# A three-helix minibinder on the leucine-rich surface of a YfiR family protein

The surface covered here is mostly greasy. On the target, a YfiR family protein from Bacteroidota, a helix rich in leucine lies beside a second helical stretch, and a loop and a further helix add lysines and acids at the edge. The binder is a 74-residue minibinder that lays three helices and a C-terminal tail across this surface. Everything below, structures and outcomes alike, comes from computation; nothing was measured.

Target sequence: MTLKNKYIILLLYLLFANALQAQVSEYNHKAAFIERFTRFIEWPNSIERDTFKLAVIGKTPLKATLSELFIDLKIKGHNVELIYTNNLNDLTKVNLIFISKSEKKRINEILAFTDKYPILTIGDSKGFCDKGVHINMYVDDNYIRYEINQDAIEKSDLKVSSQLLSSAKIIKSND

Starting binder sequence: MTEAEKILRMNLKDRKEFREGVVALAIIDEQIDELEEENPGDEEVKEFREGVEELKELFRNFAKEKGYEFPIDD

Computed backbone of the complex, before any changes:
């Protein structure tokens, strides 16, 4: 392999820098929060299949952290199947979709599809709950916080624990 | 072995460190996306993007050698 780019050594230095490692830690915590949210959600049918299906649509560092987290960790007593795709046709039978900020321009198309099914939608981009995403994570004072669009969840076949709602910033859709 | 390869091997000693490196690379990749959006056509930003793509290839080859997964978008 010939590494000819003048920035390659600088990029390696940045990759291992302490500031970037703090951001790596934030993504580890976001992955853990995604699992935690599932503890407070009930899907209308029992998960009868062998796996809980968790899809990621779009580009995000969370793919790597979710891959590591779910090697051993289960959701609702099931092994987790991770589905990395940009194709809506791959999402017809999933339980949970994480929607990357890279999909911001497609958010209405994605939600028009997911609203047909009992799929929990989670994001980490400003404004996603305003558009109808169920749960949106953000960082405030170095802590992970979350918003919940209560109207969108109530329209779904999903049941949400009052404990999850009580700790959230509640967002109302005005679309 | 290049200086870049030496640095990578000194820092990615096991599966956990490799995975954390992949997360870090994905974060840099997103930062470059933002820089490109803010600076369309900038030649230094283009050079930086090319460096990120070379770094992805370095990681991909290392993952293949070690039998690790490399879950970054192509």
């Amino acid at each position: 392999m010939t590494l000819k780019n003048k920035y390659i050594i600088l990029l390696l230095y940045l990759l291992f820098a302490n500031a970037l490692q703090a951001q790596v830690s934030e993504y580890n915590h976001k992955a853990a929060f995604i699992e935690r949210f599932t503890r407070f959600i009930e899907w209308p049918n029992s998960i009868e299949r062998d796996t809980f299906k968790l899809a990621v649509i779009g580009k995000t560092p969370l793919k790597a952290t979710l891959s590591e987290l779910f090697i051993d960790l289960k959701i609702k007593g099931h092994n987790v199947e991770l589905i990395y795709t940009n194709n809506l046709n791959d999402l017809t039978k999933v339980n949970l979709i994480f929607i990357s900020k890279s999909e911001k321009k497609r958010i209405n198309e994605i939600l028009a599809f997911t609203d047909k099914y009992p799929i929990l939608t989670i994001g980490d981009s400003k404004g996603f709950c305003d558009k109808g995403v169920h749960i949106n994570m953000y960082v405030d004072d170095n802590y992970i916080r979350y918003e919940i669009n209560q109207d969108a969840i109530e329209k779904s076949d999903l049941k949400v624990s009052s404990q999850l709602l009580s700790s959230a910033k509640i967002i109302k859709s005005n679309d | 072995m290049t200086e870049a390869e030496k640095i990578l091997r000194m820092n990615l000693k096991d599966r956990k460190e490799f995975r954390e490196g992949v997360v870090a690379l994905a974060i840099i990749d997103e930062q470059i996306d933002e820089l490109e959006e803010e600076n369309p056509g900038d030649e230094e930003v283009k050079e930086f993007r090319e460096g990120v793509e070379e770094l992805k290839e370095l990681f991909r080859n290392f993952a293949k050698e070690k039998g690790y997964e490399f879950p970054i978008d192509d």

In the starting complex, binder helix 2 does most of the work. Its A24, L25, I27 and I28 sit among target residues L15, L20, V24 and P61, while D29 and D33 pair with the target's K59. Helix 1 and helix 3 flank it, meeting the target's leucine-rich helix through I7 on one side and V52 and L55 on the other. Each variant below is compared with the incumbent, the best design so far.

## The C-terminal tail beside K63

The first variant carries one substitution, D73E, in the binder's C-terminal loop. Its predicted binding is about level with the starting design, which remains the incumbent. D73 forms a salt bridge with the target's K63. E73 keeps that salt bridge and also packs against K59 and K63. Both side chains are negatively charged, which probably explains why so little changes.

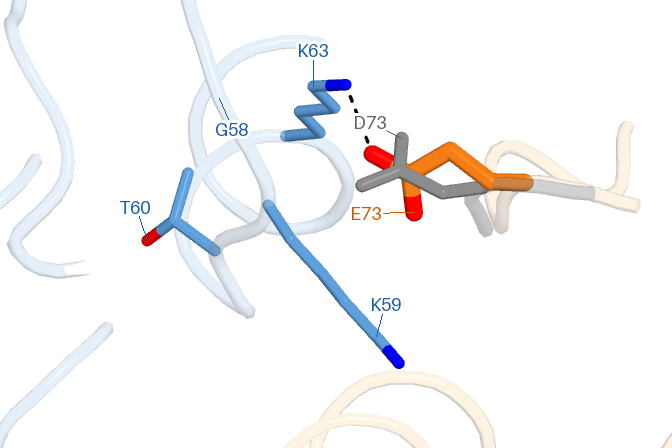
Close-up of the binder substitution D73E, with the old side chain in gray, the new one in orange and target residues G58, K59, T60 and K63 in blue. Here and below, any dashes link polar atoms that lie close in one sampled model; the text counts only contacts that most of the models share.

## The buried face of helix 2

The next variant pairs N11H, near the end of helix 1, with A24T, in the middle of helix 2. It is a poorer predicted binder, and the incumbent stays. A24 rests against the target's L15 and L20; T24 touches Y13 and A17 instead, and H11 trades F16 for L14. The whole binder also shifts. A plausible reason is that threonine, bulkier and more polar than alanine, fits less well among leucines, but the two substitutions cannot be separated.

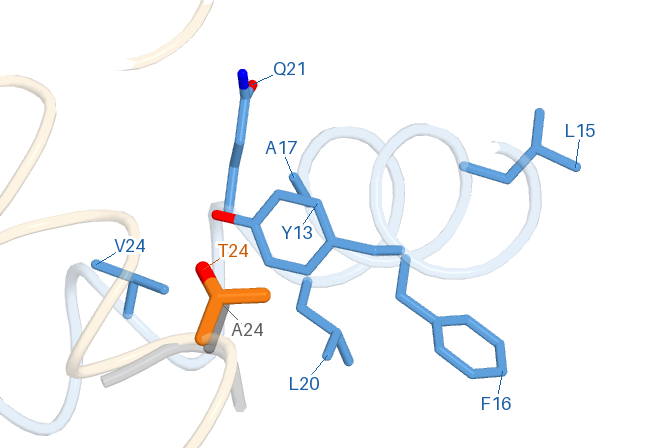
Close-up of the binder substitution A24T, with target residues Y13, L15, F16, A17, L20, Q21 and V24.

Another variant changes two neighbors on helix 2, I27Q and I28F. Together they are predicted to weaken binding, so they are not carried forward. I27 nestles among the target's L20, Q23, V24, Y27 and P61. Q27 gains a hydrogen bond to Q23 but gives up L20 and V24, whereas F28 keeps its old partners and adds L11 and L14. The likelier cost is a polar amide in a greasy pocket, though the phenylalanine is not cleared by this pairing.

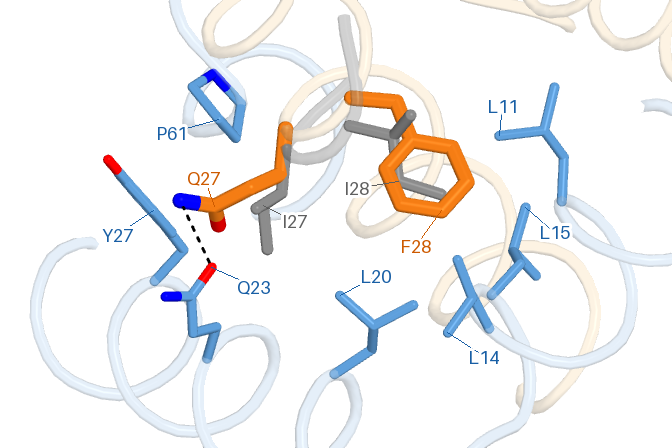
Close-up of the binder substitutions I27Q and I28F, with target residues L11, L14, L15, L20, Q23, Y27 and P61.

R19Y and V23Y, one helical turn apart on helix 2, are tried together. The pair makes a far poorer predicted binder, and the incumbent is kept. Beforehand, R19 bonds to the target's N28 and E68, and V23 sits against V24 and T65. Afterwards the binder's placement is too uncertain for any new contact to be read. Two large rings so close together may simply be too bulky for the space, but the contacts cannot confirm it.

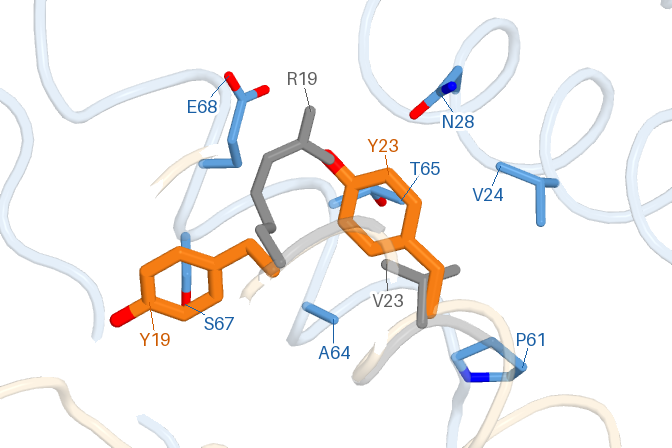
Close-up of the binder substitutions R19Y and V23Y, with target residues V24, N28, P61, A64, T65, S67 and E68.

Position 27 is changed again in a variant that combines I27M with E30A, further along helix 2. This variant is predicted to bind less well than the incumbent, which stands. M27 keeps every partner that I27 had, while A30 loses the contact E30 made with the target's P61. The salt bridge between the binder's D73 and the target's K63 also disappears. The short alanine probably cannot reach as far as glutamate, but the methionine may contribute too.

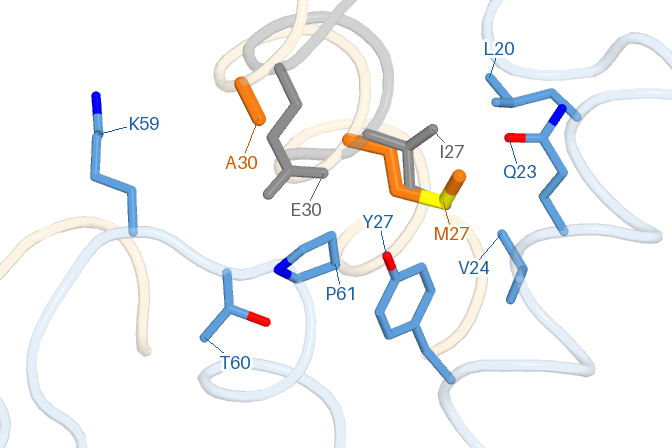
Close-up of the binder substitutions I27M and E30A, with target residues L20, Q23, V24, Y27, K59, T60 and P61.

## Three helices around the target's leucine-rich helix

A triple variant spreads its substitutions over the whole bundle: L8I on helix 1, A24K on helix 2 and F48L on helix 3. No clear change in binding is predicted, and the incumbent is retained. I8 gains a contact with the target's L11. K24 reaches L14, L20 and V24, and L48 moves from Y7 to K6. Against these, R19 loses its hydrogen bond to N28. Gains and losses may cancel, and nothing here shows what each substitution does alone.

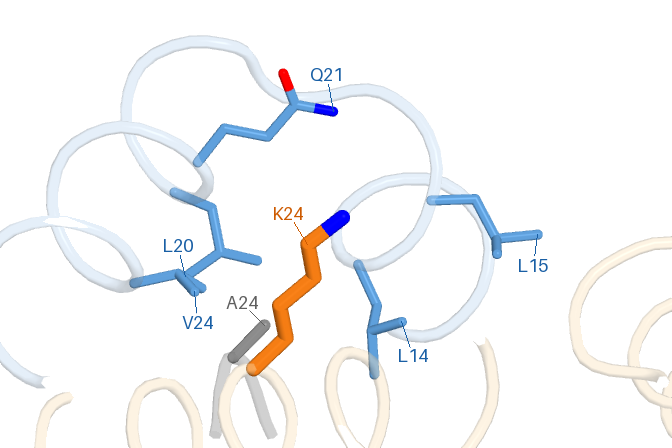
Close-up of the binder substitution A24K, with target residues L14, L15, L20, Q21 and V24.

F48L appears again, now with E20N on helix 2. The pair is a better predicted binder and becomes the new incumbent. E20 only packs against the target's V24; N20 keeps that contact and adds a hydrogen bond to N28, which R19 no longer bonds. L48 still sits against Y7, as F48 did. An uncharged amide plausibly suits this spot, beside a valine and an asparagine, better than a carboxylate does. Since both substitutions arrive together, the credit stays shared.

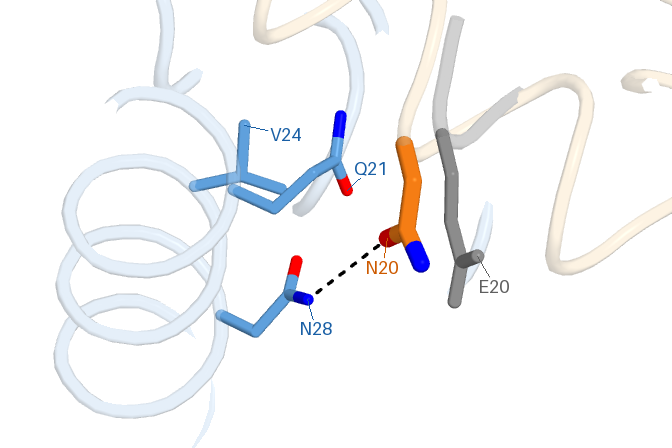
Close-up of the binder substitution E20N, with target residues Q21, V24 and N28.

From this incumbent, a variant combines A4I on helix 1, R15H on helix 2 and G51V on helix 3. It is a poorer predicted binder and is set aside. I4 and V51 both touch the target more firmly than the small residues they replace, and H15 makes a hydrogen bond to E68 where R15 only packs. Yet E44 loses both its salt bridge to K6 and its hydrogen bond to Y7. The added bulk may disturb the fit of the helices, but which substitution is responsible stays open.

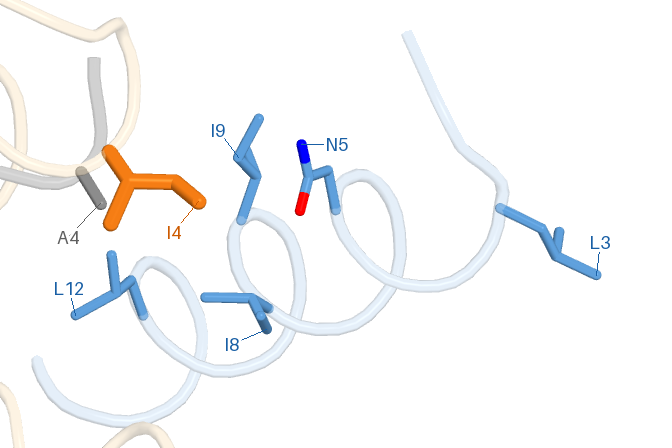
Close-up of the binder substitution A4I, with target residues L3, N5, I8, I9 and L12.

A single substitution on helix 1, I7V, comes next. It is predicted to strengthen binding, and the variant takes over as incumbent. I7 packs against the target's I9 and L12; V7 meets L11 instead as the binder shifts. In the new placement A4 reaches Y7, and both N11 and L12 reach L15, although A24 loses its contact with L15. Here the effect does belong to one substitution. The slightly smaller side chain probably lets helix 1 settle differently against the leucines.

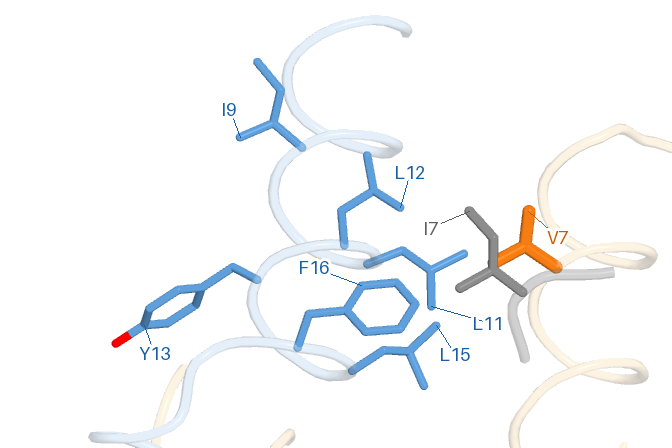
Close-up of the binder substitution I7V, with target residues I9, L11, L12, Y13, L15 and F16.

The following variant brings together R19Y and V23A on helix 2 and G51A on helix 3. Predicted binding improves again, and all three substitutions are carried forward. R19 packs against the target's A64 and E68; Y19 covers those and adds S67 and I71. A23 still touches V24, and A51 grazes the same residues as G51. Nearby, R15 gains a salt bridge with D72. Tyrosine at 19 did badly beside tyrosine at 23, so a small partner there may be what makes room for the ring. That remains an inference, as the three were not tested apart.

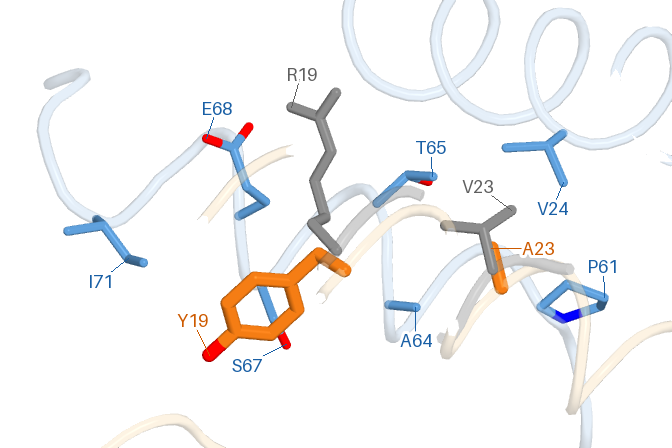
Close-up of the binder substitutions R19Y and V23A, with target residues V24, P61, A64, T65, S67, E68 and I71.

## From the binder's first residues to its tail

M1L and E3L, at the start of the binder, are combined with D74N at its very end. The variant is predicted to bind about as well as the incumbent, which does not change. L3 now packs against the target's I9, which E3 did not, while positions 1 and 74 touch nothing steadily before or after. The binder shifts, with V7 losing L11 and A24 regaining L15. The traded contacts may roughly balance.

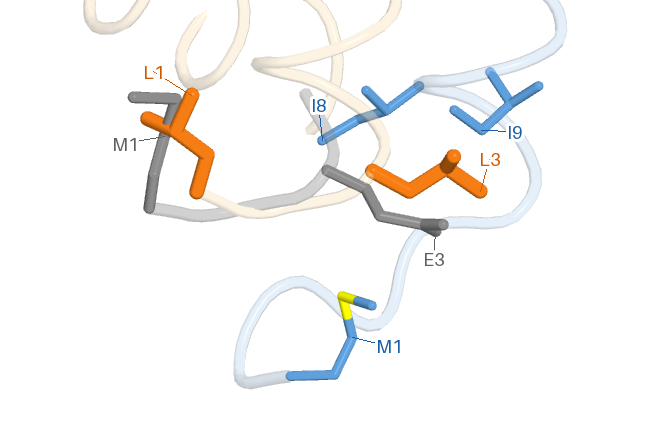
Close-up of the binder substitutions M1L and E3L, with target residues M1, I8 and I9.

A24K returns, this time alone. It is predicted to weaken binding, so alanine stays at 24. K24 actually makes more contacts than A24: it keeps L14 and L20, adds Q21 and V24, and hydrogen-bonds to Q21 and to the backbone of L14. Elsewhere, however, R15 loses its salt bridges with E68 and D72, and K16 its hydrogen bond to N28. A charged side chain among leucines likely costs more than its new contacts return. In the earlier triple variant that cost may have been offset, or the setting may have differed.

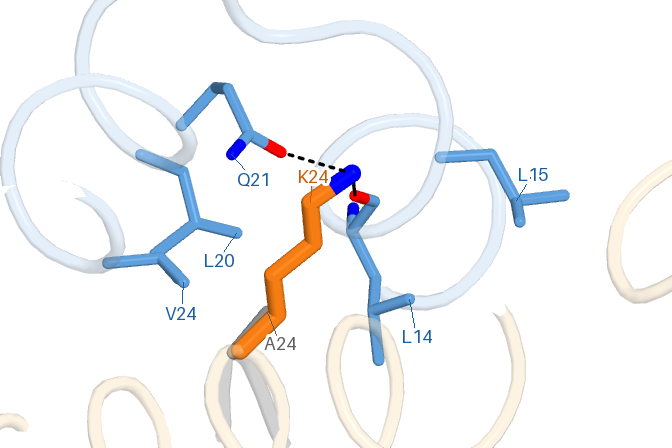
Close-up of the binder substitution A24K as a single change, with target residues L14, L15, L20, Q21 and V24.

E3L is also tested by itself. The prediction is essentially unchanged, and the incumbent remains. E3 only grazes the target's I8, whereas L3 packs against I9. One more greasy contact at this edge of the interface seems to count for little.

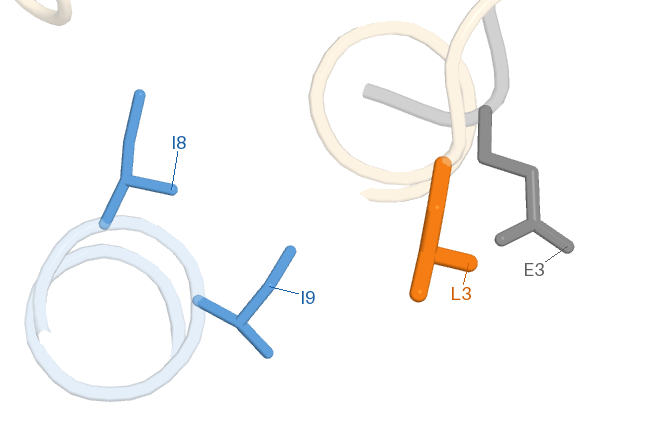
Close-up of the binder substitution E3L as a single change, with target residues I8 and I9.

D74N, too, is tried on its own. Its predicted binding is on a par with the incumbent, which is kept. D74 has no steady partner, and N74 packs against the target's Y84, but D73 loses its salt bridge with K63. The new contact and the lost one may offset each other.

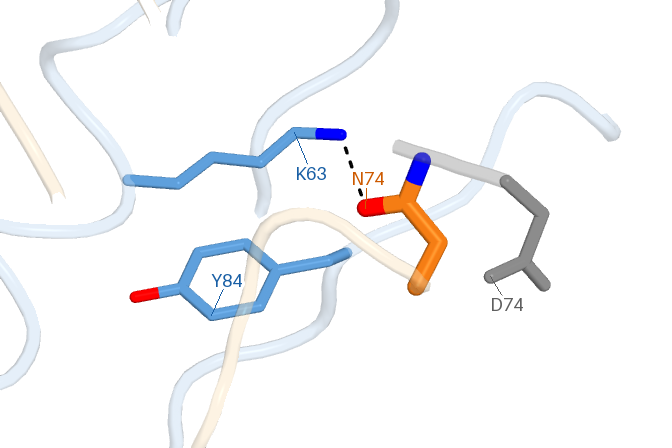
Close-up of the binder substitution D74N, with the old binder laid onto the new pose and target residues K63 and Y84.

One more variant joins G21A on helix 2 to I72L in the tail. It ranks about equal to the incumbent in predicted binding and does not replace it. A21 gains a contact with the target's F16, and L72 barely grazes K63. Meanwhile I28 loses L10, E30 loses K59, and the D73 salt bridge is lost again. Small gains and small losses appear to balance.

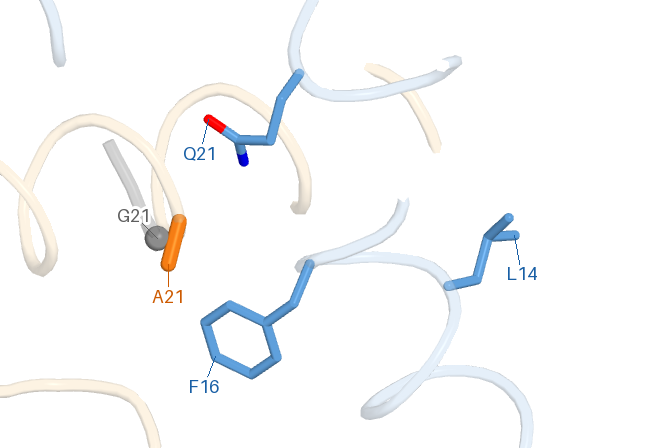
Close-up of the binder substitution G21A, with target residues L14, F16 and Q21.

## The complete interface

The best design overall is the variant that introduced R19Y, V23A and G51A on top of I7V, E20N and F48L. It is predicted to bind far better than the starting design.

Final binder sequence: MTEAEKVLRMNLKDRKEFYNGVAALAIIDEQIDELEEENPGDEEVKELREAVEELKELFRNFAKEKGYEFPIDD

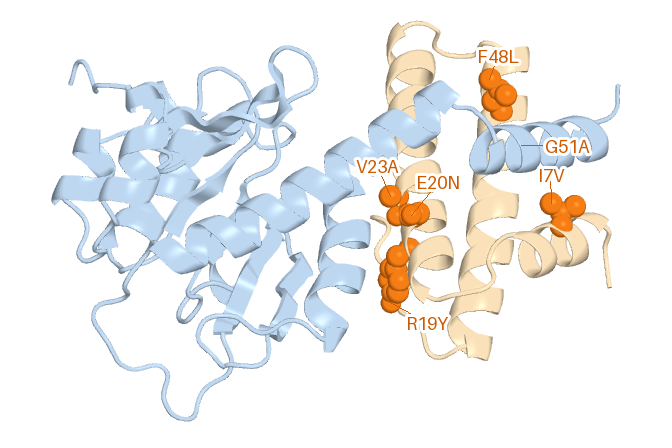
The whole final complex, with the target in pale blue, the binder in pale orange and the side chains that differ from the start as orange spheres.

## What this target wants from a binder

The predictions favor a greasy helix 2 at the center. Position 24 should stay small: lysine alone is predicted to cost binding, and threonine did poorly alongside N11H. Isoleucine looks best kept at 27, since glutamine and methionine both appeared in weaker variants, though never alone. Isoleucine at 28 packs well, and phenylalanine there is unresolved. On helix 1, valine at 7 is the clearest single gain.

Along the outer side of helix 2, the favored set is tyrosine at 19, alanine at 23 and asparagine at 20, facing the target's A64, I71, V24 and N28. These came in combinations, so their separate worth is unknown, but two tyrosines at 19 and 23 are best avoided. Arginine at 15 suits the acidic E68 and D72.

Toward K59 and K63, acids make sense by charge. D29 and D33 hold K59 throughout but were never tested. E30 is worth keeping, with the doubt that its loss was seen only alongside I27M. At 73 either acid serves, and two variants that lost its salt bridge still held level. Positions 3 and 74 tolerate change with little predicted effect, so effort is better spent on helix 2 and its neighbors.